Fitting a nanobody to a fungal cupin

A tryptophan sits beside a lysine in one loop of the target, a cupin type-1 domain-containing protein from leotiomyceta, placing a broad aromatic ring next to a positive charge. The binder is a 122-residue nanobody with three variable loops, CDR1 to CDR3. Every structure and binding effect described here is a model prediction, and none is an experimental finding.

Target sequence: MASTEMTTIAPPEQYVLPATKYCPNSEMPVLIYRNVLPHPRSEKTVQEWIEKNGWFRAGIVWPAVYRRHFHPNVHECYAVLSGSSEVLMGVGKLDDAATPNSKASSQLGLLLTLREGDVIIHPAGTGHSNISDEGRYRYLSFFPEGSPKWISENGDKPLEDYGEMWEQIKNVPMPQDPVTGGKGHLTRAWKGGSGDD

Starting nanobody: QVQLVESGGGLVQAGGSLRLSCAASGRPSKMLDTGWFRQAPGKERDIVAAIIIAIPDLYYADSVKGRFTISRDNAKNTVYLQMNSLKPEDTAVYYCNAFFRDILTIRFFFSWGQGTQVTVSS

Modelled complex:
Amino acid sequence: MASTEMTTIAPPEQYVLPATKYCPNSEMPVLIYRNVLPHPRSEKTVQEWIEKNGWFRAGIVWPAVYRRHFHPNVHECYAVLSGSSEVLMGVGKLDDAATPNSKASSQLGLLLTLREGDVIIHPAGTGHSNISDEGRYRYLSFFPEGSPKWISENGDKPLEDYGEMWEQIKNVPMPQDPVTGGKGHLTRAWKGGSGDD
Amino acid sequence: QVQLVESGGGLVQAGGSLRLSCAASGRPSKMLDTGWFRQAPGKERDIVAAIIIAIPDLYYADSVKGRFTISRDNAKNTVYLQMNSLKPEDTAVYYCNAFFRDILTIRFFFSWGQGTQVTVSS
Repeated sequence: MASTEMTTIAPPEQYVLPATKYCPNSEMPVLIYRNVLPHPRSEKTVQEWIEKNGWFRAGIVWPAVYRRHFHPNVHECYAVLSGSSEVLMGVGKLDDAATPNSKASSQLGLLLTLREGDVIIHPAGTGHSNISDEGRYRYLSFFPEGSPKWISENGDKPLEDYGEMWEQIKNVPMPQDPVTGGKGHLTRAWKGGSGDD
Repeated sequence: QVQLVESGGGLVQAGGSLRLSCAASGRPSKMLDTGWFRQAPGKERDIVAAIIIAIPDLYYADSVKGRFTISRDNAKNTVYLQMNSLKPEDTAVYYCNAFFRDILTIRFFFSWGQGTQVTVSS
């Protein structure tokens, strides 16, 4: 294990999200690097910093996006340029309606806060959406170089209606780590933790 | 290369209206996510309105909700911004930004327009 490299860059937070009735999620964890982006945190600087690591920018500079969605065929990375947002991970559009009385405390998914300077990586199949915008939340999104045209789902039909979604998610290629480049913390986390860590 | 050209800016009195257009030209490309951004003097460029294809959804900044409408004509590869009830604080250079898929190579890219000035006088 290359422990020296790991100790000079704080490891990312990791969150494994179980599948719901309407959102597949992944066995690979969502990863969050806190406050790692270089200054200035402009569109150009941040785009160049992530793209050197085998990812390409997709889309415009995004504000908070409140509709729940997931991509079963690509991994995705966000880099936060400004502001902060509470994000809801791991649930689809119909999950609230599907469990209105099932343990009112059974909050499906995971509520996280993203702030300027953070980088989040969510594996293929991971549900995500914003639920707040503080201080003008803005971010860039990236897909791994070579990714196909992404499929976008909102979680509006049961998972069994999607055919072989699990195999699609499982077969999405391993990307480089967008923060460290190469085989970084991402690779260890997504291989089930470099052996029995 | 794909070029984005904005038009329709100008000087208008408060309460007036303008319609901005952003036309894509050049190599054959499919326009995907699109947005209008603006930059007032001394401020950073910021999003005003967008069409988000993946979800799909429309976005409007709080300061323009109910007054501005974004729309797109896919056949003409053109995005519009209808701006009504204009206020002096809407004064800015307005930029079009769009994400594309090149029809021939299937690769993705984005492009910015050069901007068009909107000035709202009181």

Numbering runs sequentially along each chain, without an antibody scheme. Each round applies one or more changes to the incumbent, the best design so far, and is judged against it. The first incumbent is the starting nanobody, which the model cannot place on the target with confidence.

What happens with I52->L and I55->V in CDR2, together with N97->W and R107->L in CDR3? The set is predicted to impair binding and is dropped. Neither design has a dependable pose, so contacts cannot explain the result, and no single change can be blamed.

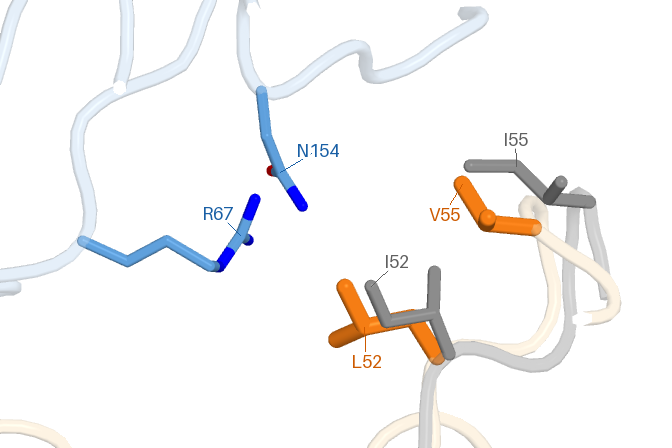
I55->V and I52->L with target R67 and N154, the old binder laid onto the new pose; in close-ups the old side chain is gray, the new one orange and target residues blue. Throughout, dashed lines are the polar contacts of just the one model drawn; some don't hold up in repeat predictions, and the text doesn't count them.

How does Y59->S in CDR2 fare? The modelled interaction gets weaker, and the tyrosine stays. A large aromatic ring gives way to a small polar group, but with both placements uncertain, no particular contact accounts for the loss.

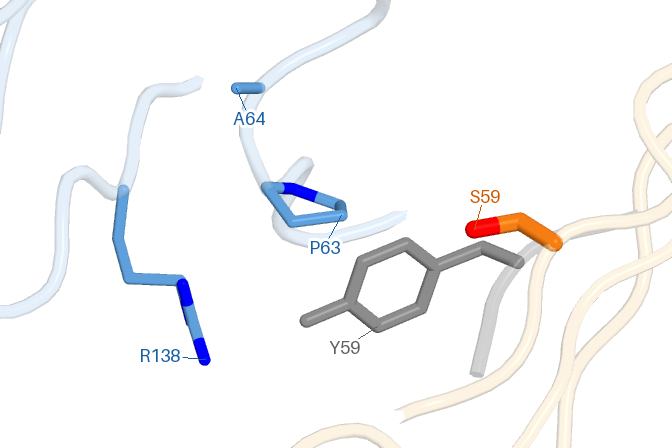
Y59->S with target P63, A64 and R138.

What does L32->F in CDR1 do? It is predicted to improve binding, giving a new incumbent. The nanobody now settles into a credible pose, with F32 against target K149 and W150. A flat ring plausibly suits both the tryptophan and the hydrocarbon stem of the lysine, although the gain may owe as much to the overall placement.

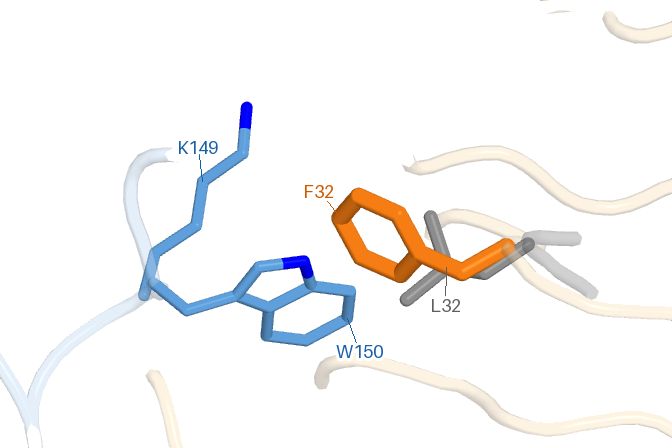
L32->F with target K149 and W150.

What follows from D57->E in CDR2? The modelled interaction gets much weaker, and the change is rejected. D57 forms a salt bridge with target R67, whereas E57 leaves the pose uncertain. The charge is the same, so the extra methylene may misplace the carboxylate in this version of the loop.

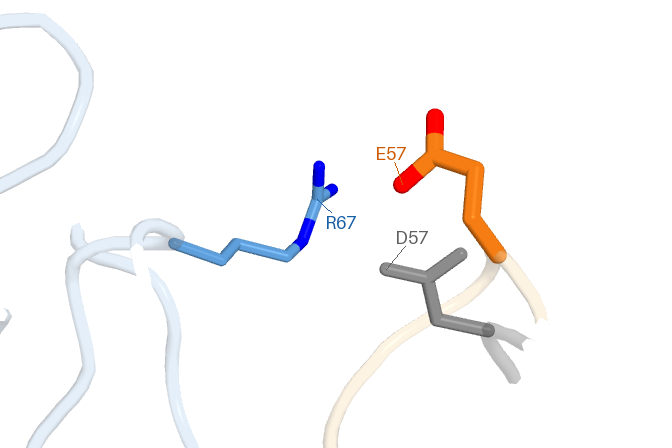
D57->E with target R67.

How does the design respond to I55->S in CDR2? Predicted binding falls sharply, so I55 is kept. The isoleucine lies against target R67, and with serine there is no longer a reliable placement. An arginine has a nonpolar stem as well as a charged tip, and serine probably offers it too little surface.

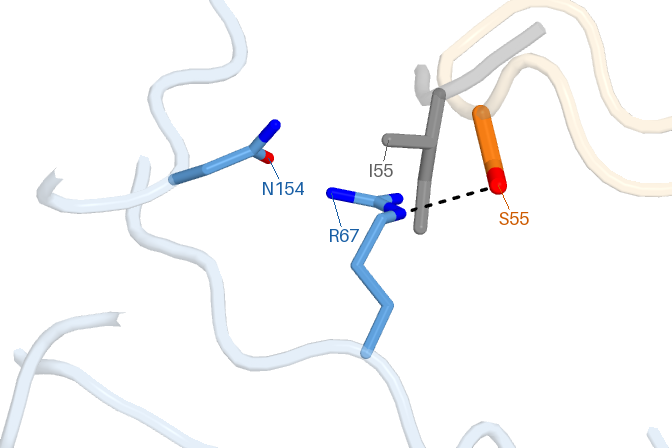
I55->S with target R67 and N154.

And I55->L at the same position? This is predicted to impair binding severely and is also discarded. The isoleucine's contact with target R67 again gives way to an uncertain pose. Leucine matches isoleucine in size and greasiness but branches farther from the backbone, which suggests that shape matters here.

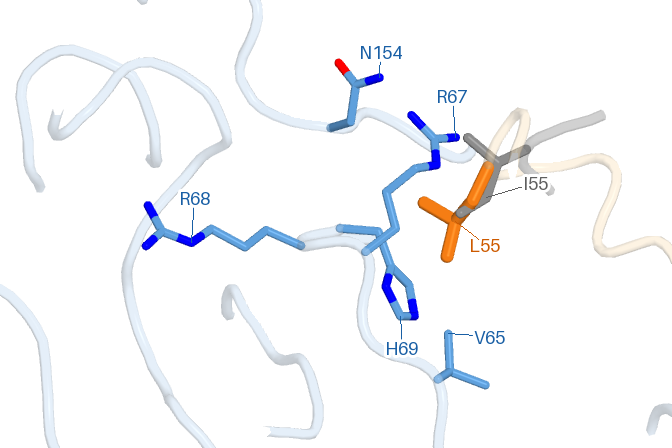
I55->L with target V65, R67, R68, H69 and N154.

What comes of combining I52->N and D57->E in CDR2 with R101->W and F108->A in CDR3? The modelled interaction gets much stronger, and all four changes enter the incumbent. Where R101 touched only target K149, W101 spreads across F56, P148, K149 and W150. Binder position 108 shrinks away from K149 and W150 while still touching F56, so the alanine may make room for the new ring.

In CDR2, N52 rests on target W62 as I52 did. E57 trades the aspartate's salt bridge for packing on target V65 and Y66 and hydrogen bonds to the backbone of Y66 and R67. Binder A50 also reaches target W62, the backbone of I55 bonds to target N154, and R107 pairs with target E145. No change can take the credit alone, but D57->E, harmful by itself, is accommodated in this company.

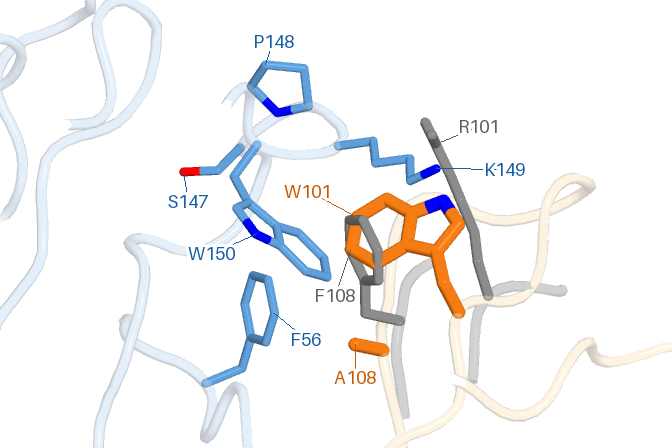
R101->W and F108->A with target F56, S147, P148, K149 and W150.

What is the effect of F32->N in CDR1? The modelled interaction is about the same, and the incumbent stands. Asparagine only grazes target K149 and W150, where phenylalanine sat firmly. Binder F110 gains target A58 and G59, while N97 loses I60. With W101 now covering the lysine and tryptophan, the ring at 32 may have become dispensable.

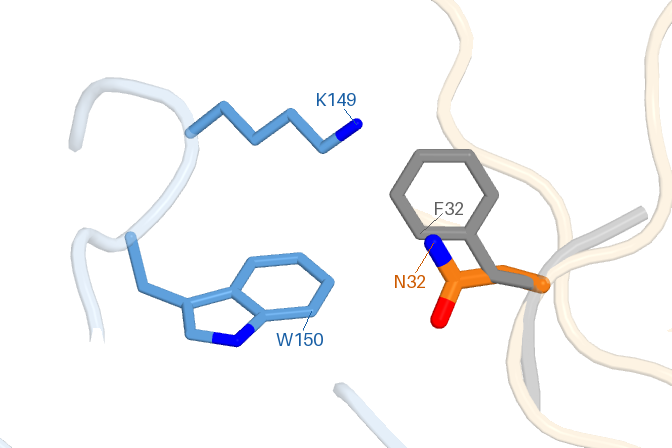
F32->N with target K149 and W150.

Where does F110->R in CDR3 lead? It is predicted to impair binding greatly and goes no further. F110 lies against target Q47 and R57, and the arginine version cannot be placed confidently. Putting a positive charge beside R57 while removing a nonpolar surface is a likely cause.

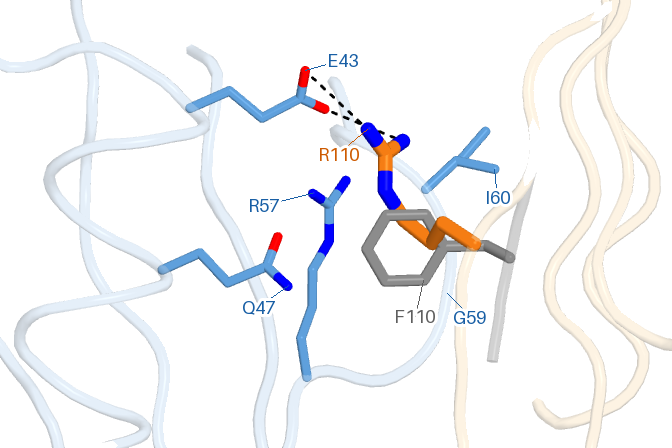
F110->R with target E43, Q47, R57, G59 and I60.

What about F32->L in CDR1, I51->A and I55->L in CDR2, and R107->K in CDR3, all at once? The modelled interaction gets weaker, and none is adopted. L32 still meets target K149 and W150, and position 51 only brushes W62 either way. L55 keeps target R67 but loses H69 and the backbone bond to N154, while K107 lacks the arginine's salt bridge to E145.

Binder P56 and E57 also lose some of their hold on target V65 to R67, although D33 gains I60 and W62. The loosened CDR2 fits the earlier result for I55->L, but this round cannot isolate it.

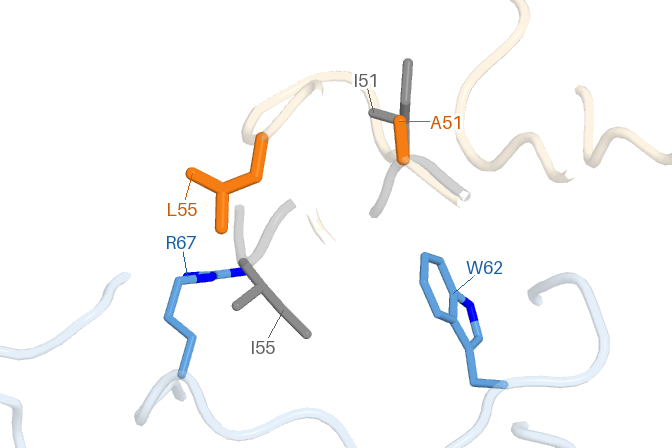
I55->L and I51->A with target W62 and R67, the old binder laid onto the new pose.

How does A54->D in CDR2 turn out? Binding is predicted to improve, and this design becomes the incumbent. Alanine simply rested on target W150. Aspartate keeps that contact and adds a salt bridge to K149 and hydrogen bonds to W150 and S152, so its carboxylate appears well matched to this cluster of donors. Binder D33 also bonds to target W62 and the backbone of I60. The gain comes despite lost contacts, including the salt bridge from R107 to target E145.

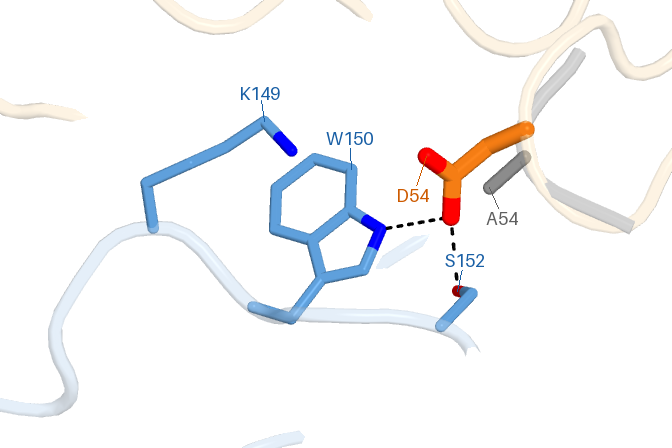
A54->D with target K149, W150 and S152.

What does I53->F do next door in CDR2? Predicted binding is essentially unchanged, and I53 remains. Neither side chain makes lasting contact with the target, so the larger ring presumably has nothing to grip.

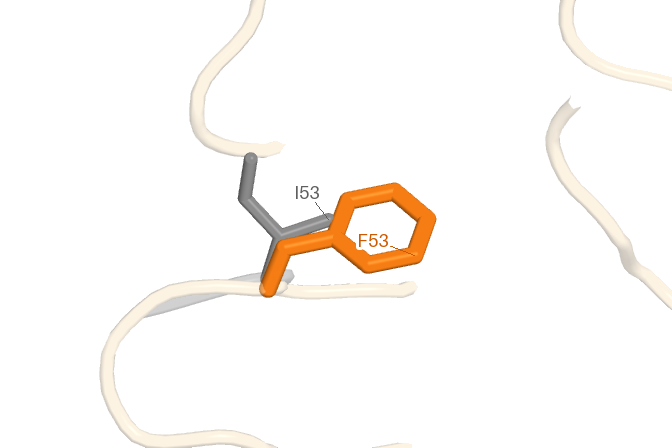
I53->F, with no target residue close enough to be drawn.

What results from N97->F in CDR3? The modelled interaction becomes far weaker, and the change is set aside. N97 only skims target R57 and I60. F97 presses on I60 and W62, the pose shifts, and binder D33 loses its packing and hydrogen bonds there. New salt bridges from binder E44 and R45 to target R136 and E43, respectively, do not make up the difference. The ring probably crowds out a better arrangement.

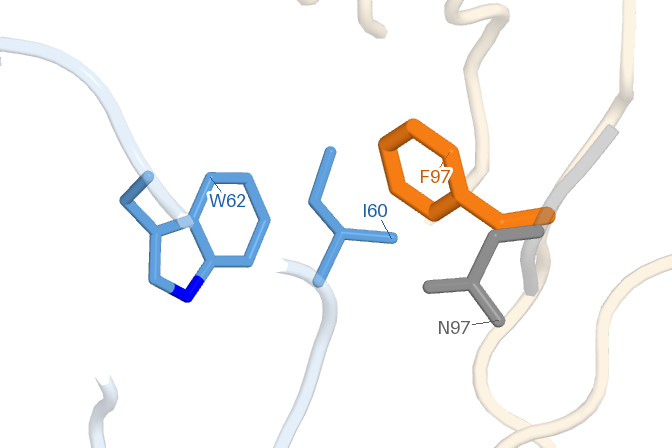
N97->F with target I60 and W62, the old binder laid onto the new pose.

How does F99->A in CDR3 compare? It makes little difference to predicted binding and is not taken up. F99 covers target A58, G59 and W150, while alanine just grazes I60. Binder F32 loses target K149 and D54 its bond to S152, but R107 regains E145 and F110 reaches I60. These gains may offset the missing ring.

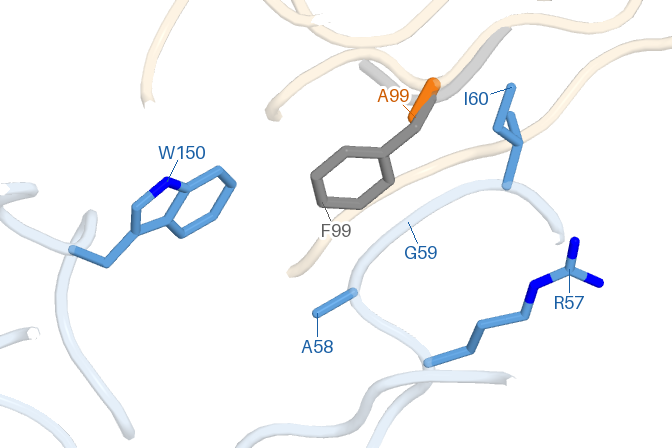
F99->A with target R57, A58, G59, I60 and W150.

What happens with F110->I in CDR3? The modelled interaction holds roughly steady, leaving the incumbent in place. Isoleucine keeps the phenylalanine's contact with target R57 and gives up G59. Together with the arginine result, this suggests that a nonpolar side chain matters more here than an aromatic one.

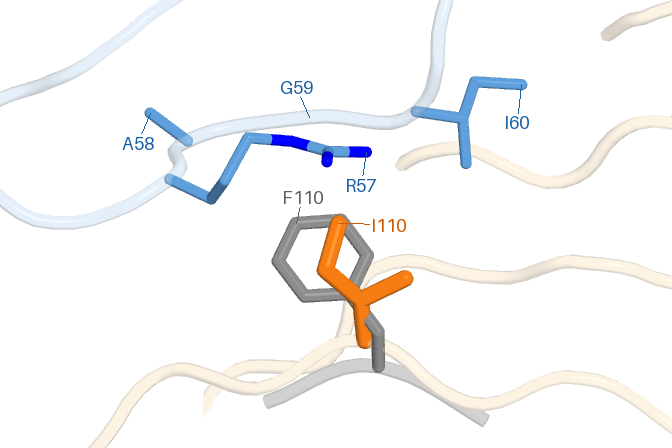
F110->I with target R57, A58, G59 and I60.

What does K30->I in CDR1 bring? No appreciable shift in binding is predicted, and K30 stays. Neither residue engages the target consistently, which probably explains why removing the charge matters so little.

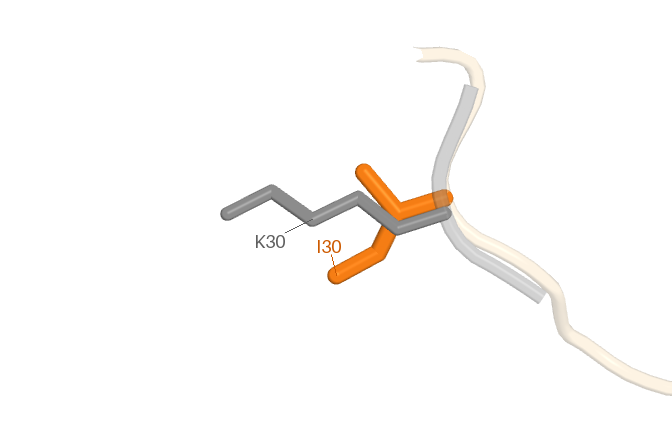
K30->I, with no target residue close enough to be drawn.

How does F32->Y in CDR1 fare? Predicted binding stays about level, so F32 is retained. Tyrosine lies on target K149 and W150 as phenylalanine does, with no new hydrogen bond from its hydroxyl. Binder F37 gains target I60 while W101 loses F56, apparently an even exchange.

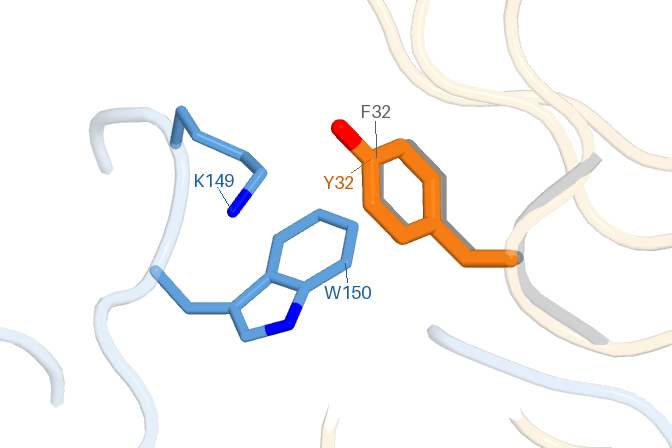
F32->Y with target K149 and W150.

The best design overall carries L32->F, I52->N, A54->D, D57->E, R101->W and F108->A. It has a confidently modelled interface and is predicted to bind far better than the starting nanobody.

Final nanobody: QVQLVESGGGLVQAGGSLRLSCAASGRPSKMFDTGWFRQAPGKERDIVAAINIDIPELYYADSVKGRFTISRDNAKNTVYLQMNSLKPEDTAVYYCNAFFWDILTIRAFFSWGQGTQVTVSS

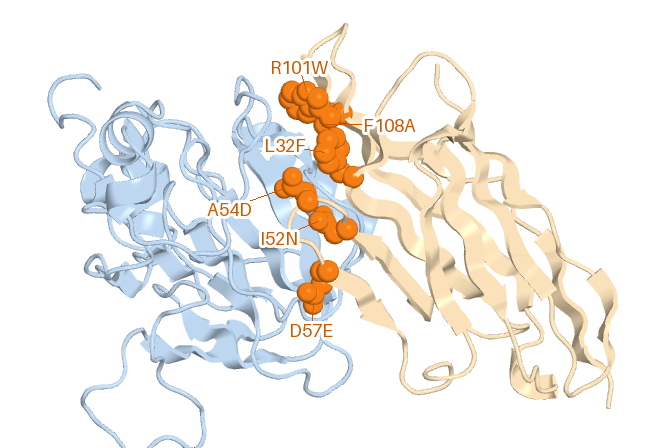
The whole final complex, with the target pale blue, the binder pale orange and side chains that differ from the start as orange spheres.

Around target K149 and W150, the predictions favor nonpolar cover plus a well-placed acid. Binder D54 supplies the charge and hydrogen bonds. W101 supplies a broad ring beside a small A108, though that pair is tested only within a larger set. F32 and F99 add packing, but in this setting either can shrink at little predicted cost.

Along target V65 to H69, the models favor isoleucine at binder 55, with P56 and E57 bonding to the target's backbone. Target W62 is surrounded by binder D33, A50, N52, E57 and Y59. Framework D46 pairs with target R136 and R138, a contact no round tests, and binder 110 suits a nonpolar side chain against target R57.

The predictions argue against serine or leucine at binder 55, serine at 59, arginine at 110 and a bulky ring at 97. They favor glutamate at 57 only with its accompanying changes, and show no benefit from the hydrophobic replacements at 30 and 53, which make no steady contact with the target.